# Mutating an antibody Fv against an HTH luxR-type domain-containing protein

The target is an HTH luxR-type domain-containing protein from Cyanobacteriota, possibly just one domain of it.

Target sequence: MSTVGTPYLLVILEDRYQSTQNLAIAEVDKYRLTRREAEVWLLRRANYSRKDIAAELCISLDTVKKHLKNIHAKQEMTLYME

Starting Fv, numbered sequentially along each chain: VH: QVQLQESGPGLVKPSETLSLTCTVSGGSISRNYKNVGWIRQPPGKGLEWIGSIYASGSTYYNPSLKSRVTISVDTSKNQFSLKMNSMTAADTAVYYCARLISFLDLIYGGSGPDNSDYWGQGTLVTVSS VL: QSALTQPPSVSGAPGQRVAISCTGSSANLVLNQPVHWYQQLPRTAPKLLIYGGNVRASGVPDRFSGSQSGTSASLVITGLQPEDEADYFCQSRVGSSGSYVFGTGTKVTVL

In silico complex, binder last:
């Protein structure tokens, strides 16, 4: 459900963001992350702790952990298919 | 147009507690409240971040000041505040409240108030007997 | 520990190019963290100039540009104008703690 807008988010990020985040942006598309998962992943790759991600996104720590679990599952699935 | 204004005493005696308030106008502190905090600048010197508070209620403090600083928010008054204990002459500075741009603002970008920072005009606090 | 170092001053004649460096003391700064730049005109609060390393804030002329590579960031002013005479600060986030750090500041003088 929340995967709607991921291609749009990726275009915006590539247009605005030329920093060391380019690899992390490519990972959003590679792992087919939802919008919220992409936000969590980009912050994680910018060396934000789970607590700091929760503060930045104004969500609970448990919600951050759930997103990270889903991201890791998607990463594992992608690696098996390569 | 979101505006921030510092208020509080301009003179504090050594060893006493500084108490400053930042009032937000032209917007809601809860809506525009992602990374708001306090920065100070001693006369003729650079900027020093004191601490921040996020909409989640999480606080972050400069490690060198953490033991004597408290930042809090009162959403009903659209205000946030700074308390700093044990003031000394070295704490004489212009104190700014600000909404600083966050990492999430970078991700989404845009030209509106949500992706800009906002600074108050600053208030000089002198620590003197 | 964590520090952002800038030259204390730079100067140029009107129309010239000046550049200001911002160098992090550790990999927890510039390397993995976007750098922001602030302009502080005399007796005023700082104003955001460049964010995310290279993006101009609204209303900032295109003669201001930023870049970021390795442990260093740079602010460049081309076509220097008298109104550009100000203090300039870089700012980053410490990745290990979430603390913010401002650079030491650079005074730009227009000759």
């Amino acid at each position: 459900m929340s995967t709607v807008g991921t291609p749009y988010l990726l275009v915006i990020l590539e247009d605005r963001y030329q920093s060391t985040q380019n690899l992390a942006i490519a990972e959003v598309d590679k792992y087919r992350l939802t919008r919220r998962e992409a936000e969590v992943w980009l912050l994680r790759r910018a060396n934000y702790s789970r607590k700091d991600i929760a503060a930045e996104l104004c969500i609970s720590l448990d919600t951050v952990k759930k997103h990270l679990k889903n991201i890791h599952a998607k990463q594992e699935m992608t690696l098996y298919m390569e | 147009q979101v505006q921030l204004q510092e208020s509080g005493p301009g003179l504090v005696k050594p060893s006493e507690t500084l108490s400053l308030t930042c009032t937000v106008s032209g917007g809601s502190i809860s809506r525009n409240y992602k990374n708001v905090g306090w920065i100070r600048q001693p006369p003729g010197k650079g900027l020093e971040w004191i601490g921040s508070i996020y909409a989640s209620g999480s606080t972050y403090y400069n490690p060198s000041l953490k033991s004597r600083v408290t930042i809090s928010v009162d959403t009903s008054k659209n205000q946030f505040s700074l308390k700093m204990n044990s003031m000394t002459a070295a704490d004489t500075a212009v104190y700014y409240c600000a909404r600083l741009i966050s990492f999430l603002d970078l991700i989404y970008g845009g030209s509106g108030p949500d992706n800009s920072d906002y600074w108050g005009q600053g208030t000089l606090v002198t620590v003197s007997s | 520990q964590s520090a952002l170092t800038q030259p204390p001053s730079v100067s140029g004649a009107p129309g010239q190019r000046v550049a200001i460096s911002c160098t992090g003391s550790s990999a927890n700064l510039v390397l993995n963290q976007p750098v922001h730049w602030y302009q502080q005109l005399p007796r005023t609060a700082p104003k955001l100039l460049i964010y995310g390393g290279n993006v101009r804030a609204s209303g900032v002329p295109d003669r201001f540009s930023g870049s970021q590579s390795g442990t260093s960031a740079s602010l460049v002013i081309t076509g220097l104008q008298p109104e550009d005479e100000a203090d300039y600060f870089c700012q980053s986030r410490v990745g290990s703690s979430g603390s913010y750090v401002f650079g030491t500041g650079t005074k730009v003088t227009v000759l």

All structures and binding outcomes here are computed predictions, with no experiment behind them.

## VH S56A+S58G, VL G95S

This mutant is predicted to be affinity-reducing, so the starting Fv remains the parent sequence. Originally, the CDR-H2 serines graze target A55, and VL G95 grazes target N47. The mutant has no reliable pose, and such light contacts do little to explain why.

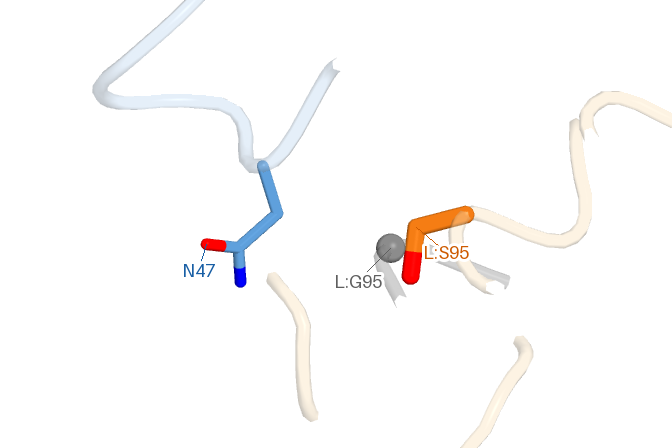
VL G95S beside target N47, with the old side chain gray, the new one orange and target residues blue. These views use one predicted model apiece and draw its polar contacts as dashes; a bond that most other predictions lack is treated as absent in the text.

## VH Y60L+F103Y, VL G95A

These mutations loosen the predicted grip, and are dropped. VH Y60 normally hydrogen-bonds to target D52, which a leucine side chain cannot do. In CDR-H3, VH F103 rests against target L42, L43, A46 and Y48, where an added hydroxyl may fit poorly. No dependable pose emerges to test either idea.

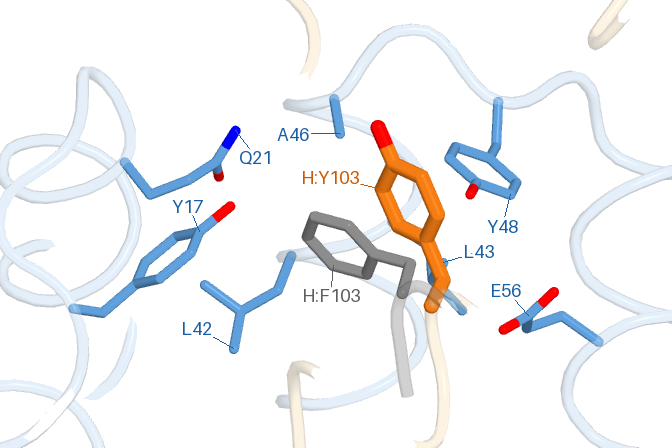
VH F103Y overlaid on the parent pose, near target L42, L43, A46 and Y48.

## VH Y54P+I107L

With this pair, predicted association deteriorates, and the parent stays. VH Y54 lies against target A55 and E56, and VH I107 against target L13 and L42. Proline removes an aromatic surface and constrains CDR-H2, while leucine shifts a branch point. Either could matter, but the mutant's placement is uncertain.

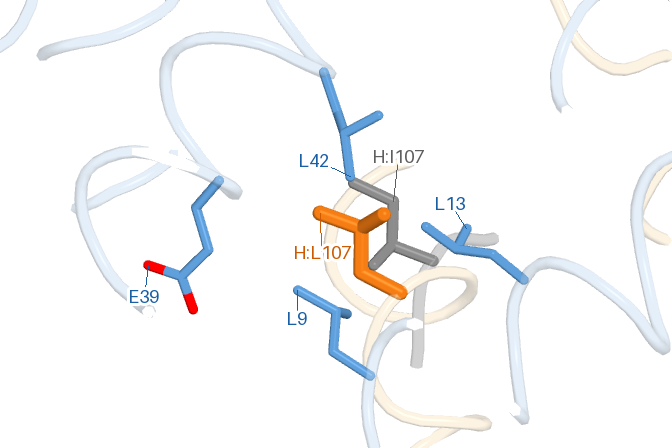
VH I107L near target L9, L13, E39 and L42.

## VH S102D+Y108W, VL R93H

Once these mutations are made, the modelled interaction is undermined, leaving no trustworthy pose. VH Y108 had hydrogen-bonded to target R35 and E39, and VL R93 had formed a salt bridge with target D52. Losing that hydroxyl and charge could hurt, as could an aspartate beside target E56. None is kept.

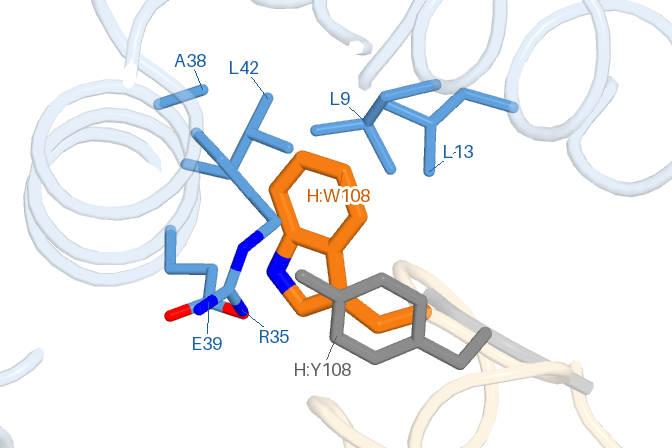
VH Y108W overlaid on the parent pose, near target L9, R35 and E39.

## VL L31F+N32S

This CDR-L1 pair is predicted to be roughly affinity-neutral and is not adopted. VL S32 turns a glancing contact with target A46 into packing and a hydrogen bond to its backbone, while VL F31 brushes target Y17 and T20. However, the pose shifts, and CDR-H3 loses packing against target L9, L13 and Y17. Gains and losses may cancel.

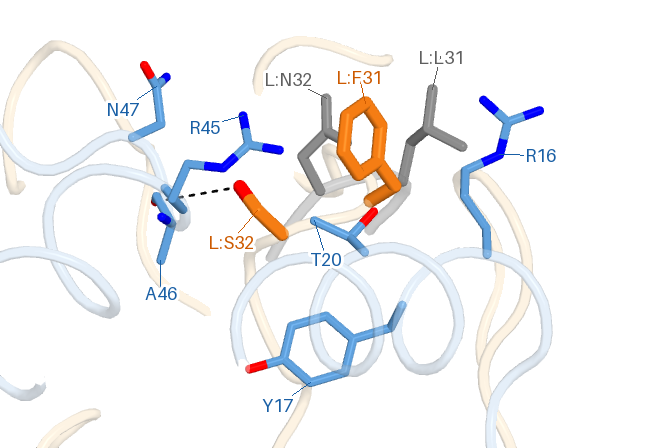
VL L31F+N32S near target Y17, T20 and A46, with the old binder overlaid on the new pose.

## VH S56D+Y108I, VL Q33N

Altered this way, the binder has a looser predicted hold and no convincing pose, so the parent stands. Isoleucine cannot reproduce the side-chain hydrogen bonds of VH Y108. VL Q33 bonds to the backbone of target A46, and the shorter asparagine may not reach.

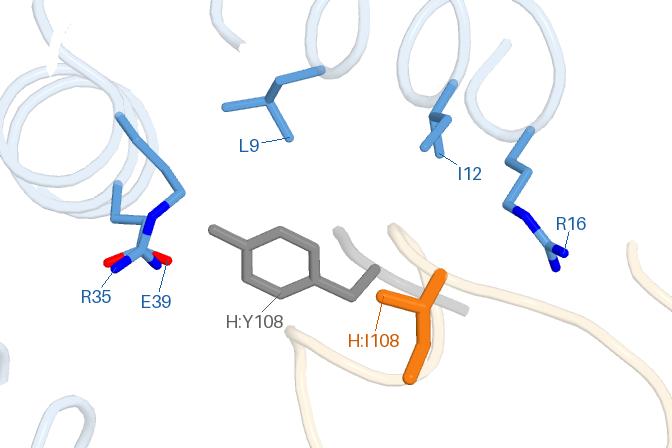
VH Y108I overlaid on the parent pose, near target L9, R35 and E39.

## VH V36W+A55P, VL Q33S

Modelled association deteriorates with this set, which is discarded. Serine again shortens the side chain that bonds to target A46. VH V36 and A55 have little or no target contact, but a bulky tryptophan or rigid proline could distort their loops. Without a reliable pose, the cause stays open.

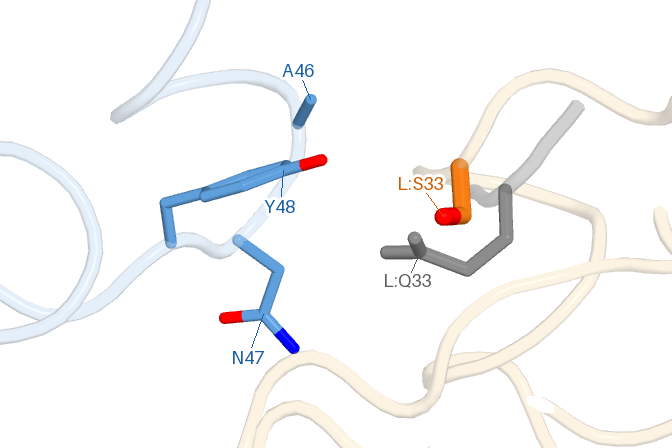
VL Q33S beside target A46, N47 and Y48.

## VL P34A+G95S

Once these mutations are in, the predicted interaction is strengthened, making this the new parent sequence. The contacts do not explain it: VL A34 loses proline's faint contact with target Y17, and VL S95 grazes target N47 just as glycine did. Altered loop flexibility is one possibility. VL G95S also appeared in the first mutant, so its partners evidently matter.

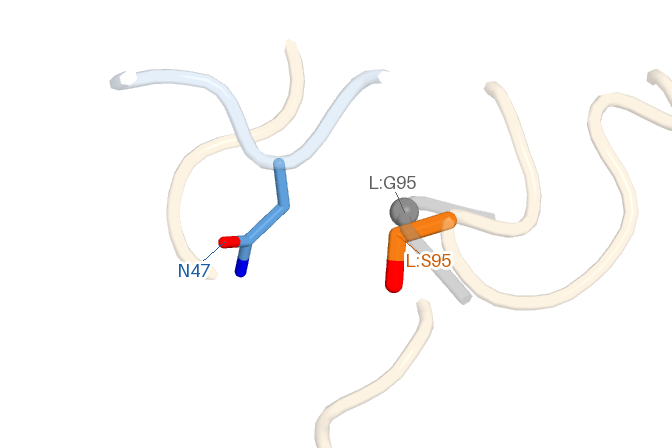
VL G95S beside target N47.

## VH F103L+Y108H

This pair is predicted to reduce affinity and is left behind. VH H108 keeps the hydrogen bond to target E39 and adds bonds to target R35 and Y8. VH L103 gains target Y17 and retains L43 and Y48, but loses L42, A46 and its backbone hydrogen bond to E56. Those losses may outweigh the new bonds.

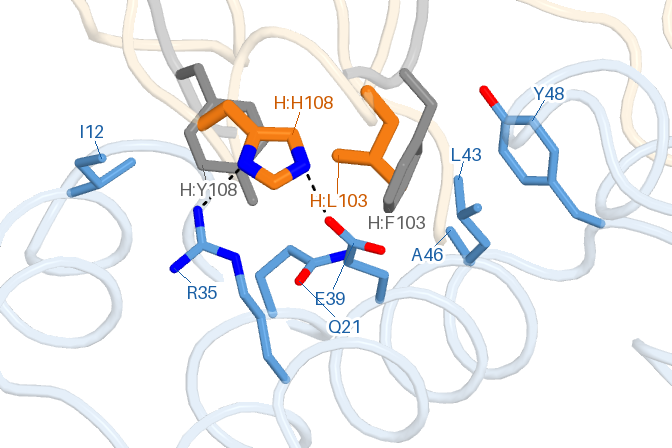
VH F103L+Y108H near target R35, E39, L43, A46 and Y48.

## VH S102T+F103E+L106V

These CDR-H3 mutations tighten the predicted grip and are carried forward. VH E103 loses target L42 but still packs against L43, A46 and Y48, keeps the backbone bond to E56, and adds hydrogen bonds to Y17 and Q21. Glutamate plausibly suits a site with both a nonpolar surface and a polar rim.

VH T102 packs against and hydrogen-bonds to target E56, which serine only grazed, while VH V106 brushes target Y17. The pose shifts, and VH L104 gains a backbone bond to E56 as VH Y54 loses its hydrogen bond there. No single mutation can take the credit.

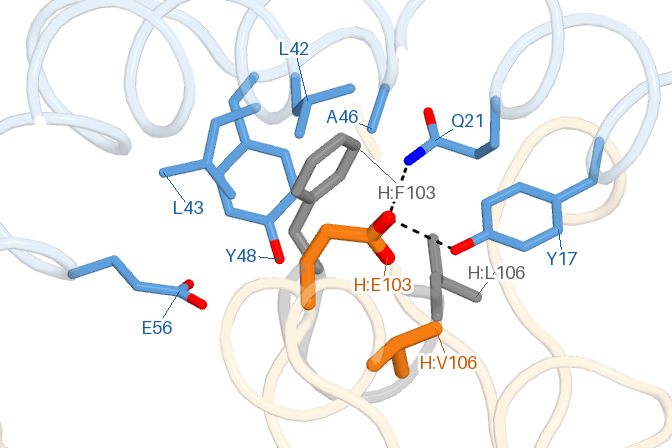
VH F103E+L106V near target Y17, Q21, L43, A46, Y48 and E56.

## VH N35S, VL L31T+G98S

With these mutations, predicted association worsens, and the parent is unchanged. The contacts suggest otherwise. VL T31 packs against target R16 and forms a backbone-to-backbone hydrogen bond with Y17, where leucine had no steady contact. VL S98 adds a hydrogen bond to target D52. VH position 35 has no stable target contact either way, so any cost there would be indirect.

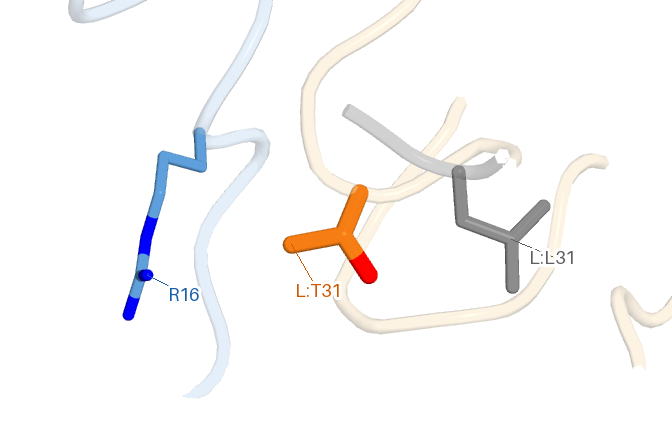
VL L31T beside target R16.

## VL Q33V+G98K

Once this pair is introduced, the predicted interaction is severely undermined, with no credible pose, and it is rejected. Valine cannot make glutamine's hydrogen bond to the backbone of target A46. Lysine looks complementary to nearby target D52, but may be too large for a position held by glycine.

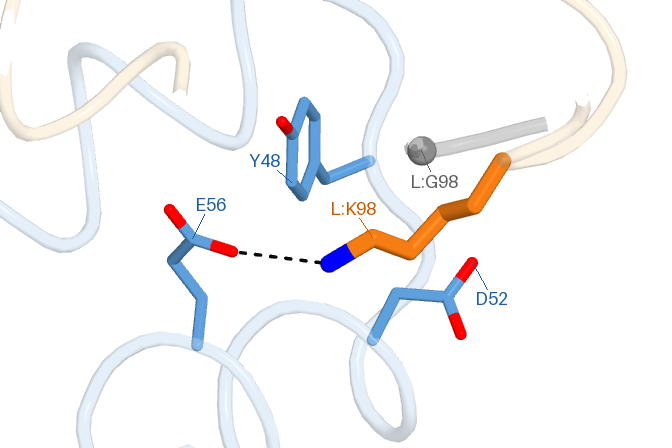
VL G98K near target Y48, D52 and E56.

## VH K34S, VL L31T+V94D+G98S

This mutant is predicted to be affinity-enhancing and becomes the parent. VL T31 and S98 make the same contacts with target R16, Y17 and D52 as before, and VH S56 now bonds to the backbone of target A55. Neither VH S34 nor VL D94 steadily touches the target. The reversal from the earlier L31T+G98S mutant suggests that VH N35S was costly, that VH K34S or VL V94D helps indirectly, or both.

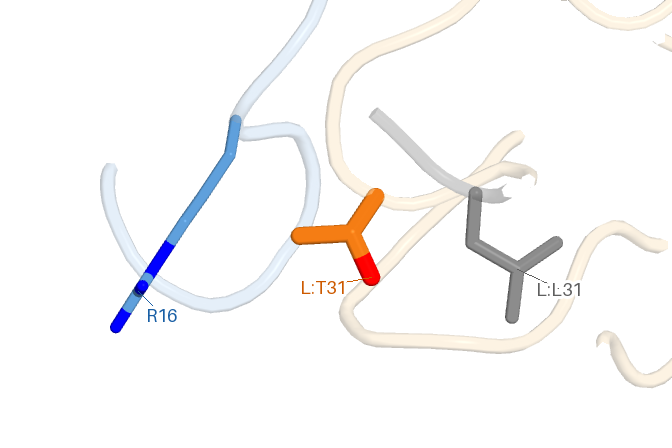
VL L31T next to target R16.

## VL V55K+S99A

These mutations firm up the predicted grip, and both enter the parent sequence. VL K55 in CDR-L2 just reaches target Q18, which valine did not, while VL position 99 stays out of steady contact. So faint a change does not account for the gain.

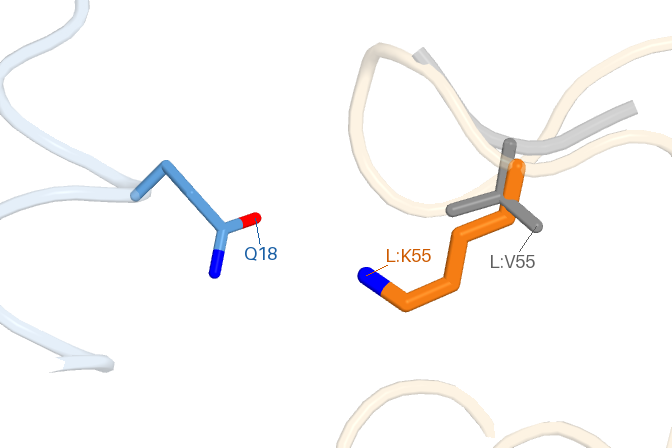
VL V55K beside target Q18.

## VH Y54W+S58E

With this pair, modelled association holds about level, so the parent is retained. VH W54 covers target A55 and E56 as tyrosine did. VH E58 gains a salt bridge to target K51, but VH T102 loses its packing against E56. A salt bridge may gain little once the cost of shedding water is paid.

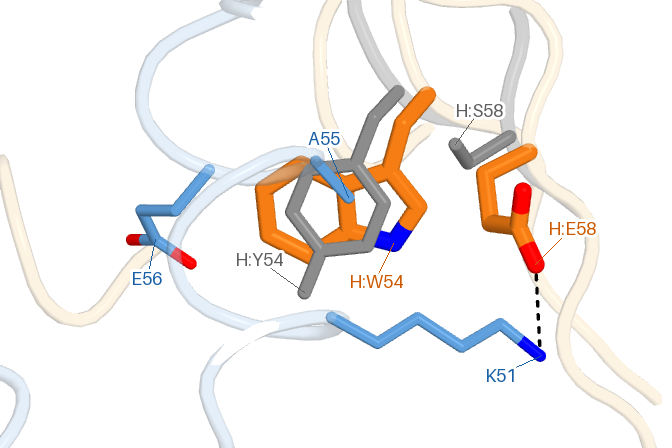
VH Y54W+S58E near target K51, A55 and E56.

## VH T102S+E103L, VL A34P+S95G

Once these four mutations are made, the predicted interaction is greatly weakened, and they are dropped. Three restore starting residues. VH L103 keeps target L43 and Y48 but loses Y17, A46 and the backbone bond to E56. VH S102 still bonds to E56 but no longer packs against it, and VH L104 loses its backbone bond there too. The VL contacts hardly change, hinting that CDR-H3 bears much of the loss.

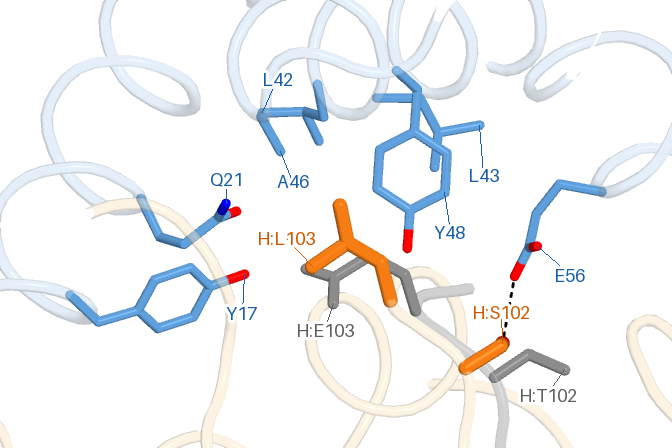
VH T102S+E103L near target Y17, L43, A46, Y48 and E56.

## What this target wants from a binder

The best design is the parent sequence obtained with VL V55K+S99A. It has a confidently modelled interface and is predicted to bind far better than the starting Fv.

Final Fv: VH: QVQLQESGPGLVKPSETLSLTCTVSGGSISRNYSNVGWIRQPPGKGLEWIGSIYASGSTYYNPSLKSRVTISVDTSKNQFSLKMNSMTAADTAVYYCARLITELDVIYGGSGPDNSDYWGQGTLVTVSS VL: QSALTQPPSVSGAPGQRVAISCTGSSANLVTNQAVHWYQQLPRTAPKLLIYGGNKRASGVPDRFSGSQSGTSASLVITGLQPEDEADYFCQSRDSSSSAYVFGTGTKVTVL

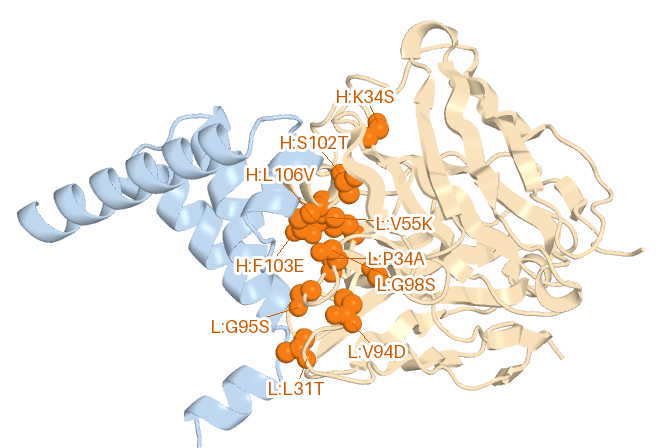
The final complex, with the target pale blue, the binder pale orange and side chains that differ from the start as orange spheres.

The predictions favor a CDR-H3 that mixes packing with hydrogen bonds. VH E103 lies across target L43, A46 and Y48 while bonding to Y17. VH T102 and the backbones of VH E103 and L104 hold target E56. Aliphatic VH L104 and I107 cover target L57, L42 and L43, and VH Y108 bonds to target E39.

Around that core, they favor hydrogen-bond donors for target D52: VH Y60, VL S98 and positively charged VL R93. Aromatic VH Y54 and small, polar VH S56 meet target A55, while VL Q33 reaches the backbone of A46. VL T31 and A34 sit against target R16 and Y17, and framework VL S69 and G70 bond to the backbone of target L13 and E14.

The predictions disfavor leucine at VH 103, replacing VL Q33 or VH Y108, and prolines in CDR-H2, although each was tested only alongside other mutations. Extra contacts alone do not guarantee a predicted gain, so judge each mutation together with what the rest of the interface gives up.